Tuning a nanobody against a KEOPS subunit

The target is a subunit of the EKC/KEOPS complex from a Mucoromycota fungus, possibly just one domain of it. The binder is a 112-residue nanobody.

Target sequence: MDKTITLEIPLPNERLATIAARVIEVDKELKADQVKRTIAAEGNILKVRFDCYTTKMLRVSVNSFLEYLTMVTRTMEAFQ

Starting nanobody: EVQLVESGGGLVQAGGSLRLSCVASGIDIEDNLVAWYRQPPGNERDWVATITDRILAYADSVKGRFTVSRDNAKNTLYLQMNSLEPEDTATYYCWDQDNDIWGQGTLVTVSS

The predicted pose of the binder on its target:
């Protein structure tokens, strides 16, 4: 897989970043043989890497992840 | 029908600035994920930036120089590009993932 992107996403605090990383890590990629994702929290920064075979897969993976992260953060904020 | 229209591109010298606009119709950008991409000459479309109500995310190559924003009342996504470099030369696009719709693009040329 030679199509790669790394994202560093600042979140409001370390707790949110840690919980988001754990929640998203448990929800494995549906097409793991076509897309690889790693996710970790370092302080308030969520670090994510995608490896894909095609640029289209990379694009879809990044945007689906950002949409999902948005929903996770909304949910966590609503229950705090 | 969903339509995205980019504008604001042009020729600019290195170190300069441009502000791009992406006007959407047929969707609300508040409710849909619409992102900036760019296609350098002879290359594939690369992700540039995404904004949601919770997330601001940038490609490493533009972080600190580009700012994405939106005006929901005008249904418009913006990209403020500062400290432009020749490698920023590309056609810039908006992409709506849910409908798999691209705008026509706006060309940015950065000369040294």
């Amino acid at each position: 897989m030679d199509k790669t992107i790394t994202l560093e996403i600042p979140l409001p605090n370390e707790r949110l970043a840690t919980i988001a990383a754990r929640v998203i890590e448990v929800d494995k990629e549906l097409k793991a043989d076509q897309v690889k994702r790693t996710i970790a929290a370092e302080g308030n920064i969520l670090k994510v890497r995608f490896d894909c075979y095609t640029t289209k897969m990379l694009r879809v993976s990044v945007n689906s992840f950002l949409e999902y992260l948005t929903m996770v953060t909304r949910t966590m904020e609503a229950f705090q | 029908e969903v339509q995205l229209v980019e504008s604001g591109g042009g020729l600019v010298q290195a170190g300069g600035s441009l502000r791009l606009s992406c006007v959407a119709s047929g969707i609300d950008i508040e409710d849909n994920l619409v992102a900036w991409y760019r296609q350098p000459p002879g290359n594939e479309r690369d992700w540039v930036a995404t904004i949601t109500d919770r997330i601001l995310a940038y490609a490493d190559s533009v972080k600190g120089r580009f700012t994405v924003s939106r005006d929901n009342a005008k249904n418009t996504l913006y990209l403020q590009m500062n400290s432009l470099e020749p490698e920023d030369t590309a056609t810039y696009y908006c992409w709506d993932q849910d409908n798999d719709i691209w705008g026509q693009g706006t060309l940015v040329t950065v000369s040294s």

The site combines a helical face of the target, running from T55 to E77, with a neighboring strand that includes K3 and I5 to P10. Nonpolar residues such as I9, L66 and L69 lie alongside charged ones such as E67, R74 and E77. Numbering runs sequentially along each chain, not by an antibody scheme.

Every structure and every change in binding here is computed, not measured. Each step makes a few substitutions in the parent, the best design so far, and is compared with it.

Step 1 makes R54E and I55R in CDR2. R54 lies against target T70, T73, R74 and E77, forming a salt bridge with E77, while I55 rests on target I9, L69 and T70. Predicted affinity falls sharply, and the variant has no reliable pose. Glutamate may repel E77, and arginine brings a charge to a largely nonpolar patch, so either could be responsible.

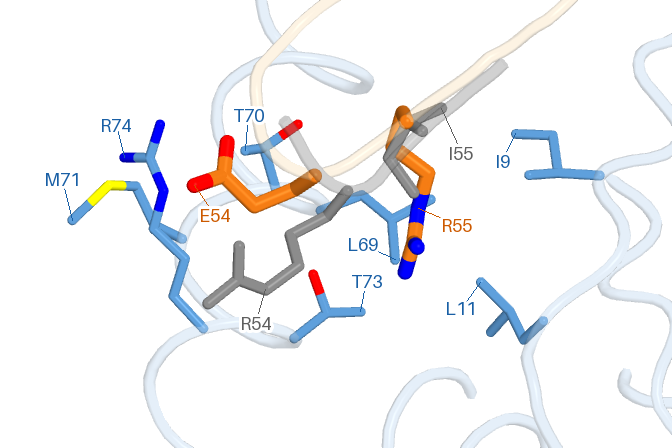
I55R and R54E on the parent's pose near target I9, L69, T70 and R74, with old side chains gray, new ones orange and target residues blue. Only one of the repeated predictions is pictured each time, with dashes for its possible hydrogen bonds; the text goes by what most predictions agree on, which may be fewer bonds.

Step 2 combines D28T in CDR1, R54E, and Q97N in CDR3. D28 has no steady contact, R54 pairs with target E77, and Q97 touches target N63. The variant comes out far behind in the prediction, with its placement uncertain. The charge reversal beside E77 is again a suspect, though it is not tested alone.

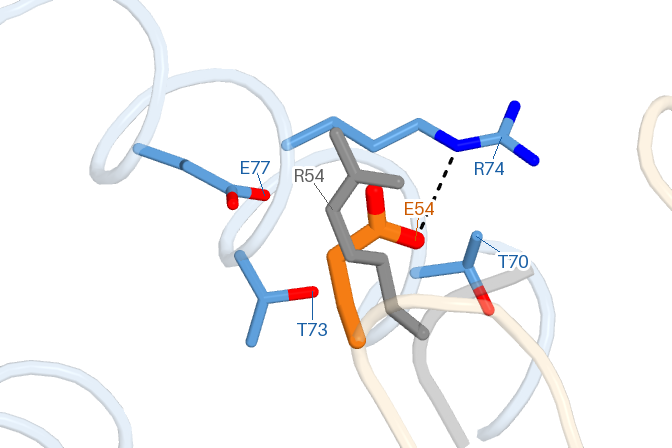
R54E beside target T70, T73, R74 and E77.

Step 3 tries L33V, I55M and L56V. L33, in CDR1, sits against target N63, L66 and E67. I55 covers target I9, L69 and T70, and L56 only grazes I9 and P10. Predicted affinity falls steeply and no clear binding arrangement emerges. All three replacements are nonpolar, so shape may be the issue: valine has less reach than leucine, and methionine is longer and more flexible than isoleucine.

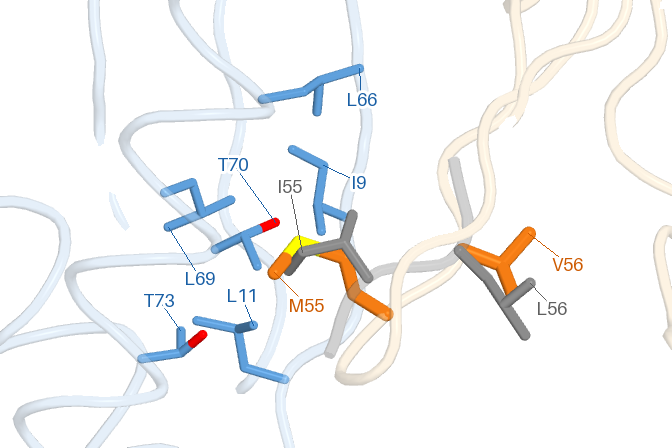
I55M and L56V near target I9, L11, L66, L69 and T70.

Step 4 pairs T52V with R54K. T52 nestles against target T70 and hydrogen bonds to it, while R54 bridges to target E77. This design comes out well behind in the prediction and cannot be placed with confidence. Lysine keeps the positive charge, but valine, though similar in shape to threonine, has no hydroxyl. Losing the bond to T70 is a plausible cause.

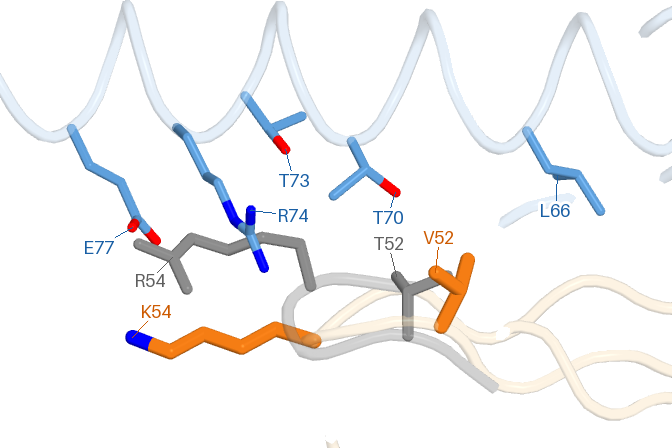
R54K and T52V facing target L66, T70, R74 and E77.

Step 5 brings L33Q, I55L and Q97N. L33 contacts target N63, L66 and E67, I55 contacts target I9, L69 and T70, and Q97 touches target N63. Predicted affinity rises, and this becomes the parent. Q33 still lies against L66 and E67 and adds hydrogen bonds to the backbone of N63 and E67. L55 keeps L69 and T70 but leaves I9, and N97 only brushes N63 and E67. Elsewhere, binder W95 loses contact with target R59, and binder D98 is no longer close to the like charge of E67. The new hydrogen bonds may explain the gain, but the three substitutions share the credit.

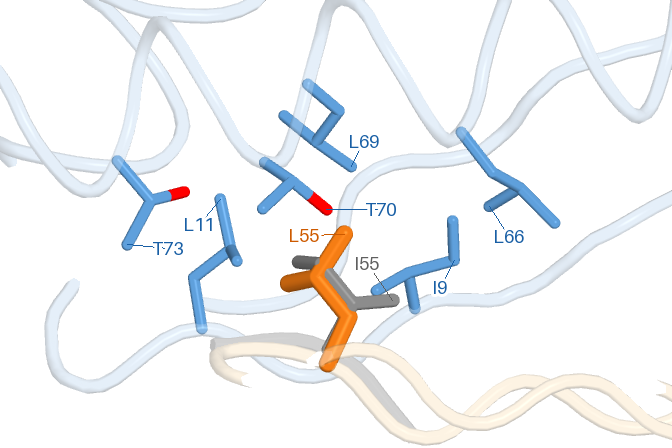
I55L among target I9, L11, L66, L69 and T70.

Step 6 introduces two aromatic side chains in CDR2, T50F and R54W. T50 rests on target L66, and R54 stretches across target T70, T73, R74 and E77. Predicted affinity falls by a wide margin, leaving no dependable pose. Phenylalanine may be too large for the space against L66, and tryptophan adds bulk of its own while giving up the salt bridge.

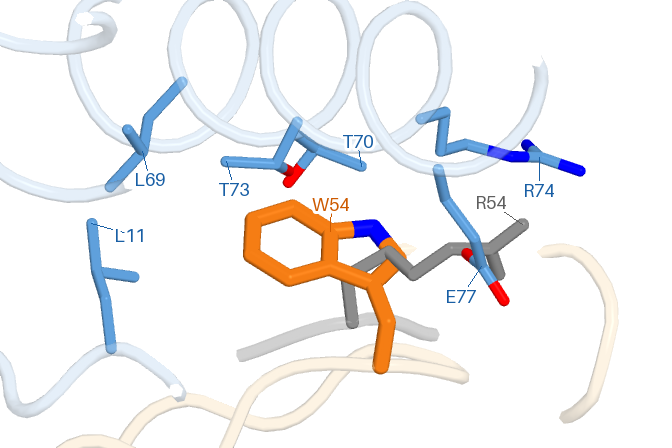
R54W near target L69, T70, T73, R74 and E77.

Step 7 makes Q33L and R54E. Q33 hydrogen bonds to the target backbone at N63 and E67, and R54 pairs with target E77. In the prediction the variant comes out far behind, without a settled position on the target. Leucine gives up those hydrogen bonds, but the starting design docks with leucine there, which casts more suspicion on placing an acid beside E77.

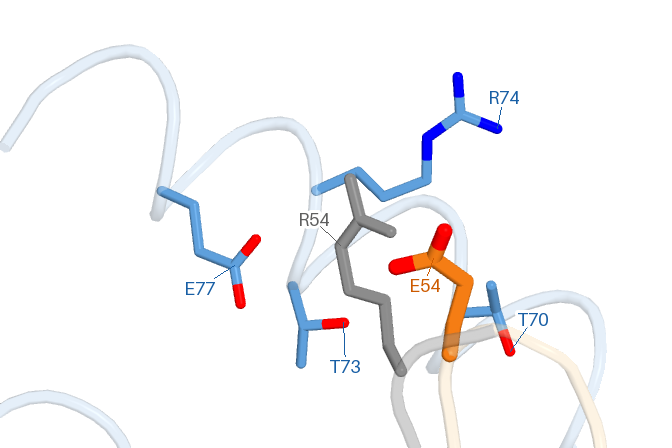
R54E with target T70, T73, R74 and E77.

Step 8 tests D53T and L55P. D53 forms a salt bridge with target R74, and L55 lies on target L69 and T70. There is a large fall in predicted affinity, and the pose is unresolved. Threonine cannot replace the charge pairing, while proline offers less nonpolar reach and may distort the CDR2 backbone.

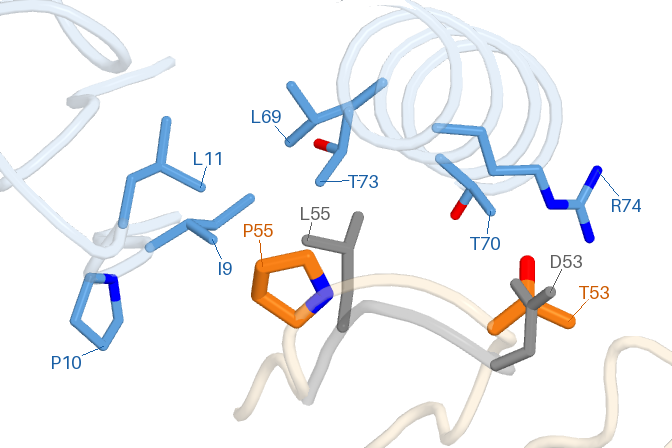
L55P and D53T on the parent's pose, near target I9, L69, T70 and R74.

Step 9 changes two peripheral residues with D31S and L56D. D31, in CDR1, barely reaches target R74, and L56 skims target I9. Predicted affinity is essentially unchanged, so the parent stays. The new residues make the same faint contacts as the old ones. Binder A57 picks up target I9 and binder D60 picks up target T6, while L55 loses target T70. Positions 31 and 56 probably contribute little directly.

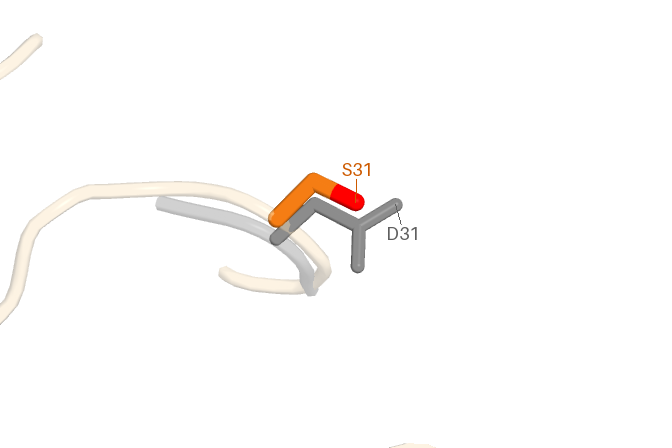
D31S, with no target residue close enough to be drawn.

Step 10 combines Q33Y, T52Y and R54K. Q33 bonds to the backbone of target N63 and E67, T52 to target T70, and R54 pairs with target E77. The design comes out a long way behind in the prediction, with no trustworthy pose. Two large rings replace smaller polar side chains right against the helix, where they could both crowd the surface and break hydrogen bonds.

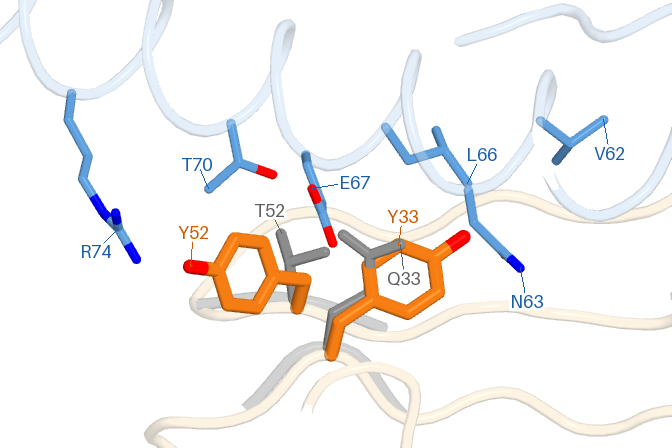
Q33Y and T52Y on the parent's pose, facing target N63, L66, E67 and T70.

Step 11 joins R54K with Y58S, both in CDR2. R54 pairs with target E77 but also sits near the positive charge of target R74, and Y58 has no steady contact. The variant comes out ahead in the prediction and is carried forward. K54 keeps the same neighbors and the salt bridge, without the close approach of like charges. S58 forms a backbone-to-backbone hydrogen bond with target E8, binder D60 forms another with target T6, and A57 gains target I9.

Because these bonds use the main chain, serine may help by letting this stretch settle against the target strand, though its effect cannot be separated from the lysine's. Lysine is evidently acceptable at 54, which points to the accompanying substitutions in steps 4 and 10, both of which replace T52.

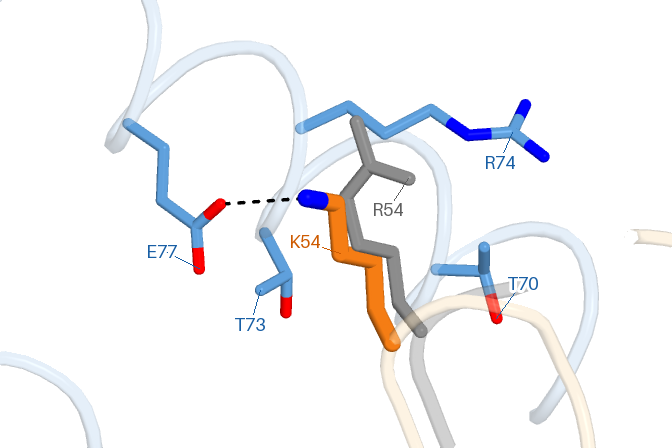
R54K alongside target T70, T73, R74 and E77.

Step 12 makes L55E and A57F. L55 contacts target L69 and T70, and the small A57 fits against target I9 and L66. Predicted affinity falls heavily, and the complex has no well-defined arrangement. Glutamate is a poor match for L69, and a phenyl ring may push CDR2 away from the strand.

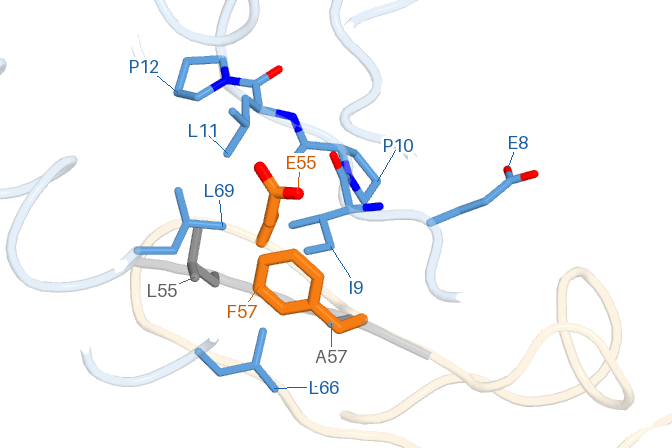
L55E and A57F on the parent's pose, near target E8, I9, L66 and L69.

Step 13 tries Q33L, T52I and K54E. Q33 bonds to the target's helical backbone, T52 to target T70, and K54 pairs with target E77. This variant comes out far behind in the prediction and finds no convincing pose. Three polar interactions are removed together and an acid faces E77, so the loss cannot be assigned to one position.

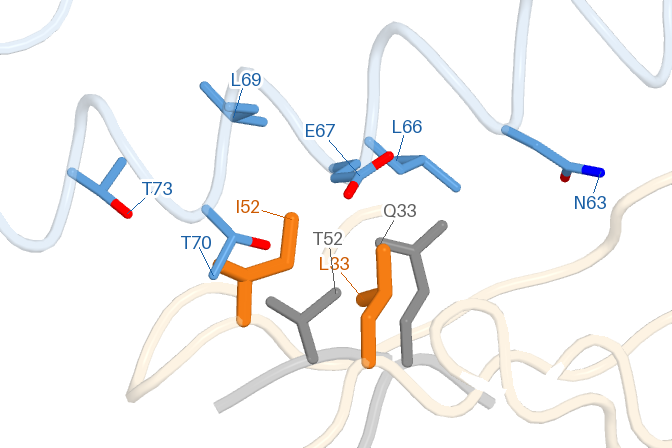
Q33L and T52I against target N63, L66, E67 and T70.

Step 14 brings D53G, A57D and W95R. D53 pairs with target R74, A57 touches target I9 and L66, and W95, in CDR3, leans on target N63. Predicted affinity falls sharply, with no reliable docking. Glycine removes a salt bridge, aspartate puts a charge between nonpolar side chains, and arginine may be repelled by nearby target R59.

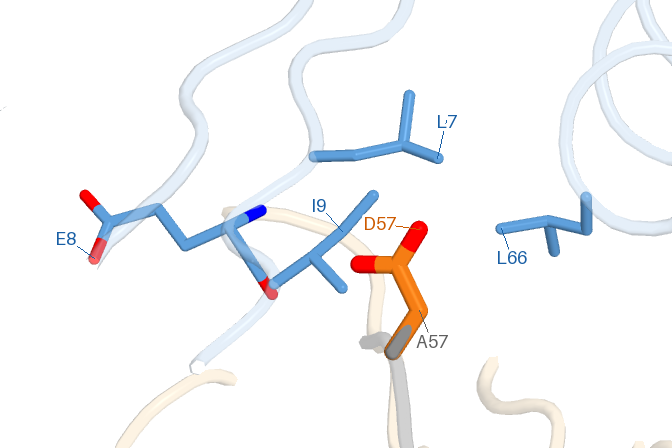
A57D on the parent's pose, beside target L7, E8, I9 and L66.

Step 15 pairs D28T with K54Y. D28 has no steady contact, while K54 lies along target T70, T73 and R74 and bridges to E77. Predicted affinity rises, making this the new parent. T28 also stays clear of the target. Y54 lies on T70, T73 and R74 but gives up E77, so that salt bridge is dispensable. The ring may offer a broad packing surface without putting a positive charge beside R74.

Elsewhere, binder D60 gains target E8 and W95 regains target R59, but Q33 loses target L66 and E67, and D98 is again near the like charge of E67. With such mixed changes, the contacts do not fully explain the gain. Still, D28T and Q97N have now both appeared in designs with higher predicted affinity, strengthening the case against R54E in step 2.

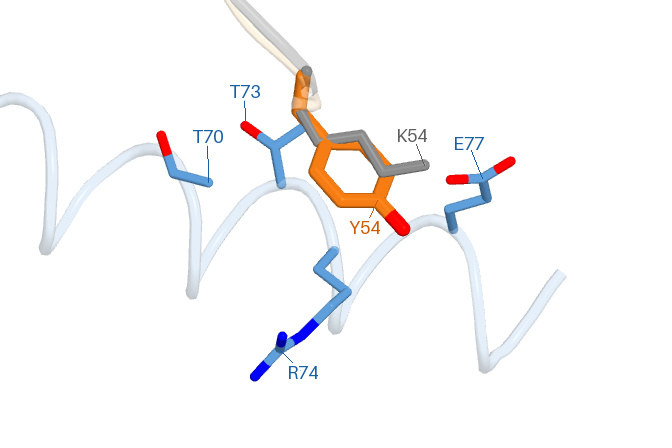
K54Y next to target T70, T73, R74 and E77.

Step 16 makes Q33N, with W95F and D100S in CDR3. Q33 hydrogen bonds to target N63, including its backbone, W95 lies against target R59 and N63, and D100 just brushes R59. The design comes out well behind in the prediction, and its pose is uncertain. All three side chains shrink, so asparagine may fall short of N63 and phenylalanine may cover less of the helix.

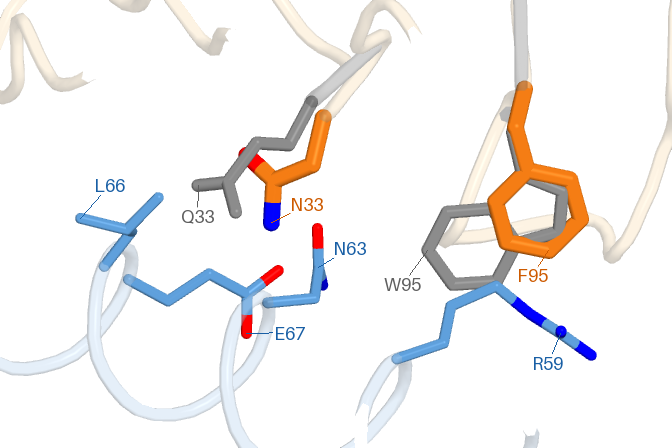
Q33N and W95F on the parent's pose, near target R59, N63, L66 and E67.

Step 17 combines L55D and S58R. L55 rests on target L69 and T70, and S58 shares a backbone hydrogen bond with target E8. Predicted affinity falls a long way, with no credible pose. Aspartate removes nonpolar contact with L69, and a bulky arginine might disturb the pairing with the strand.

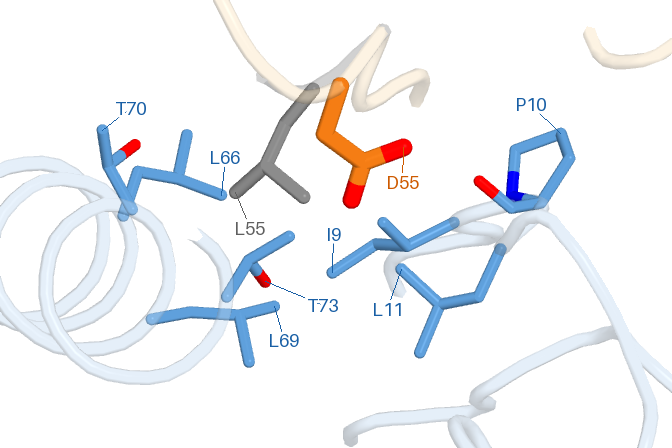
L55D on the parent's pose, among target I9, L11, L69 and T70.

The best design overall is the one from step 15. It carries D28T, L33Q, R54Y, I55L, Y58S and Q97N relative to the start, comes out far ahead of it in the prediction, and has a confidently modeled interface.

Final nanobody: EVQLVESGGGLVQAGGSLRLSCVASGITIEDNQVAWYRQPPGNERDWVATITDYLLASADSVKGRFTVSRDNAKNTLYLQMNSLEPEDTATYYCWDNDNDIWGQGTLVTVSS

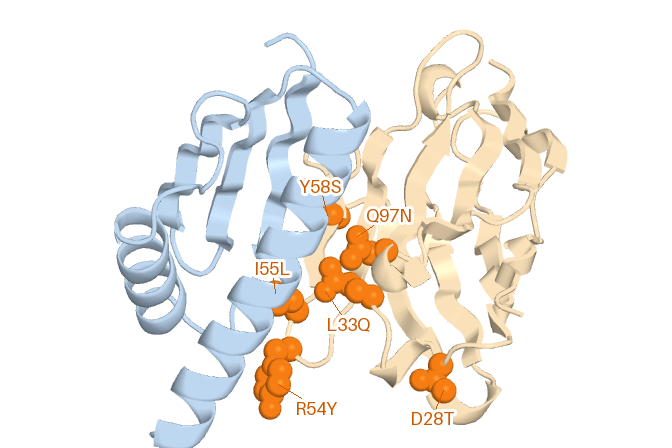
The final complex, with the target pale blue, the binder pale orange and side chains that differ from the start as orange spheres.

For this target, the predictions favor a closely fitted CDR2. That means small residues at binder 50 and 57 against target L66, threonine at 52 to hydrogen bond with target T70, and leucine at 55 against target L69. At 54 they favor tyrosine lying across target T70, T73 and R74, with lysine or arginine also accommodated. With serine at 58, the binder backbone bonds to the target strand at E8 and T6.

Around target N63, the favored design has polar amides at 33 and 97 and tryptophan at 95. The framework contributes too, although these residues are never varied: Y37 and W102 meet target R59, W47 covers target I5, L7 and V62, and E44 and K63 pair with target K3 and E8. Binder positions 31 and 56 appear forgiving.

The predictions argue against glutamate at 54, charge or proline at 55, bulk at 50 or 57, charge at 57, and replacing T52, D53 or W95. Each of these is tried only alongside other substitutions, so the firmest warnings are the recurring ones: avoid an acid beside target E77, keep the hydroxyl that reaches target T70, and keep charge away from target L69.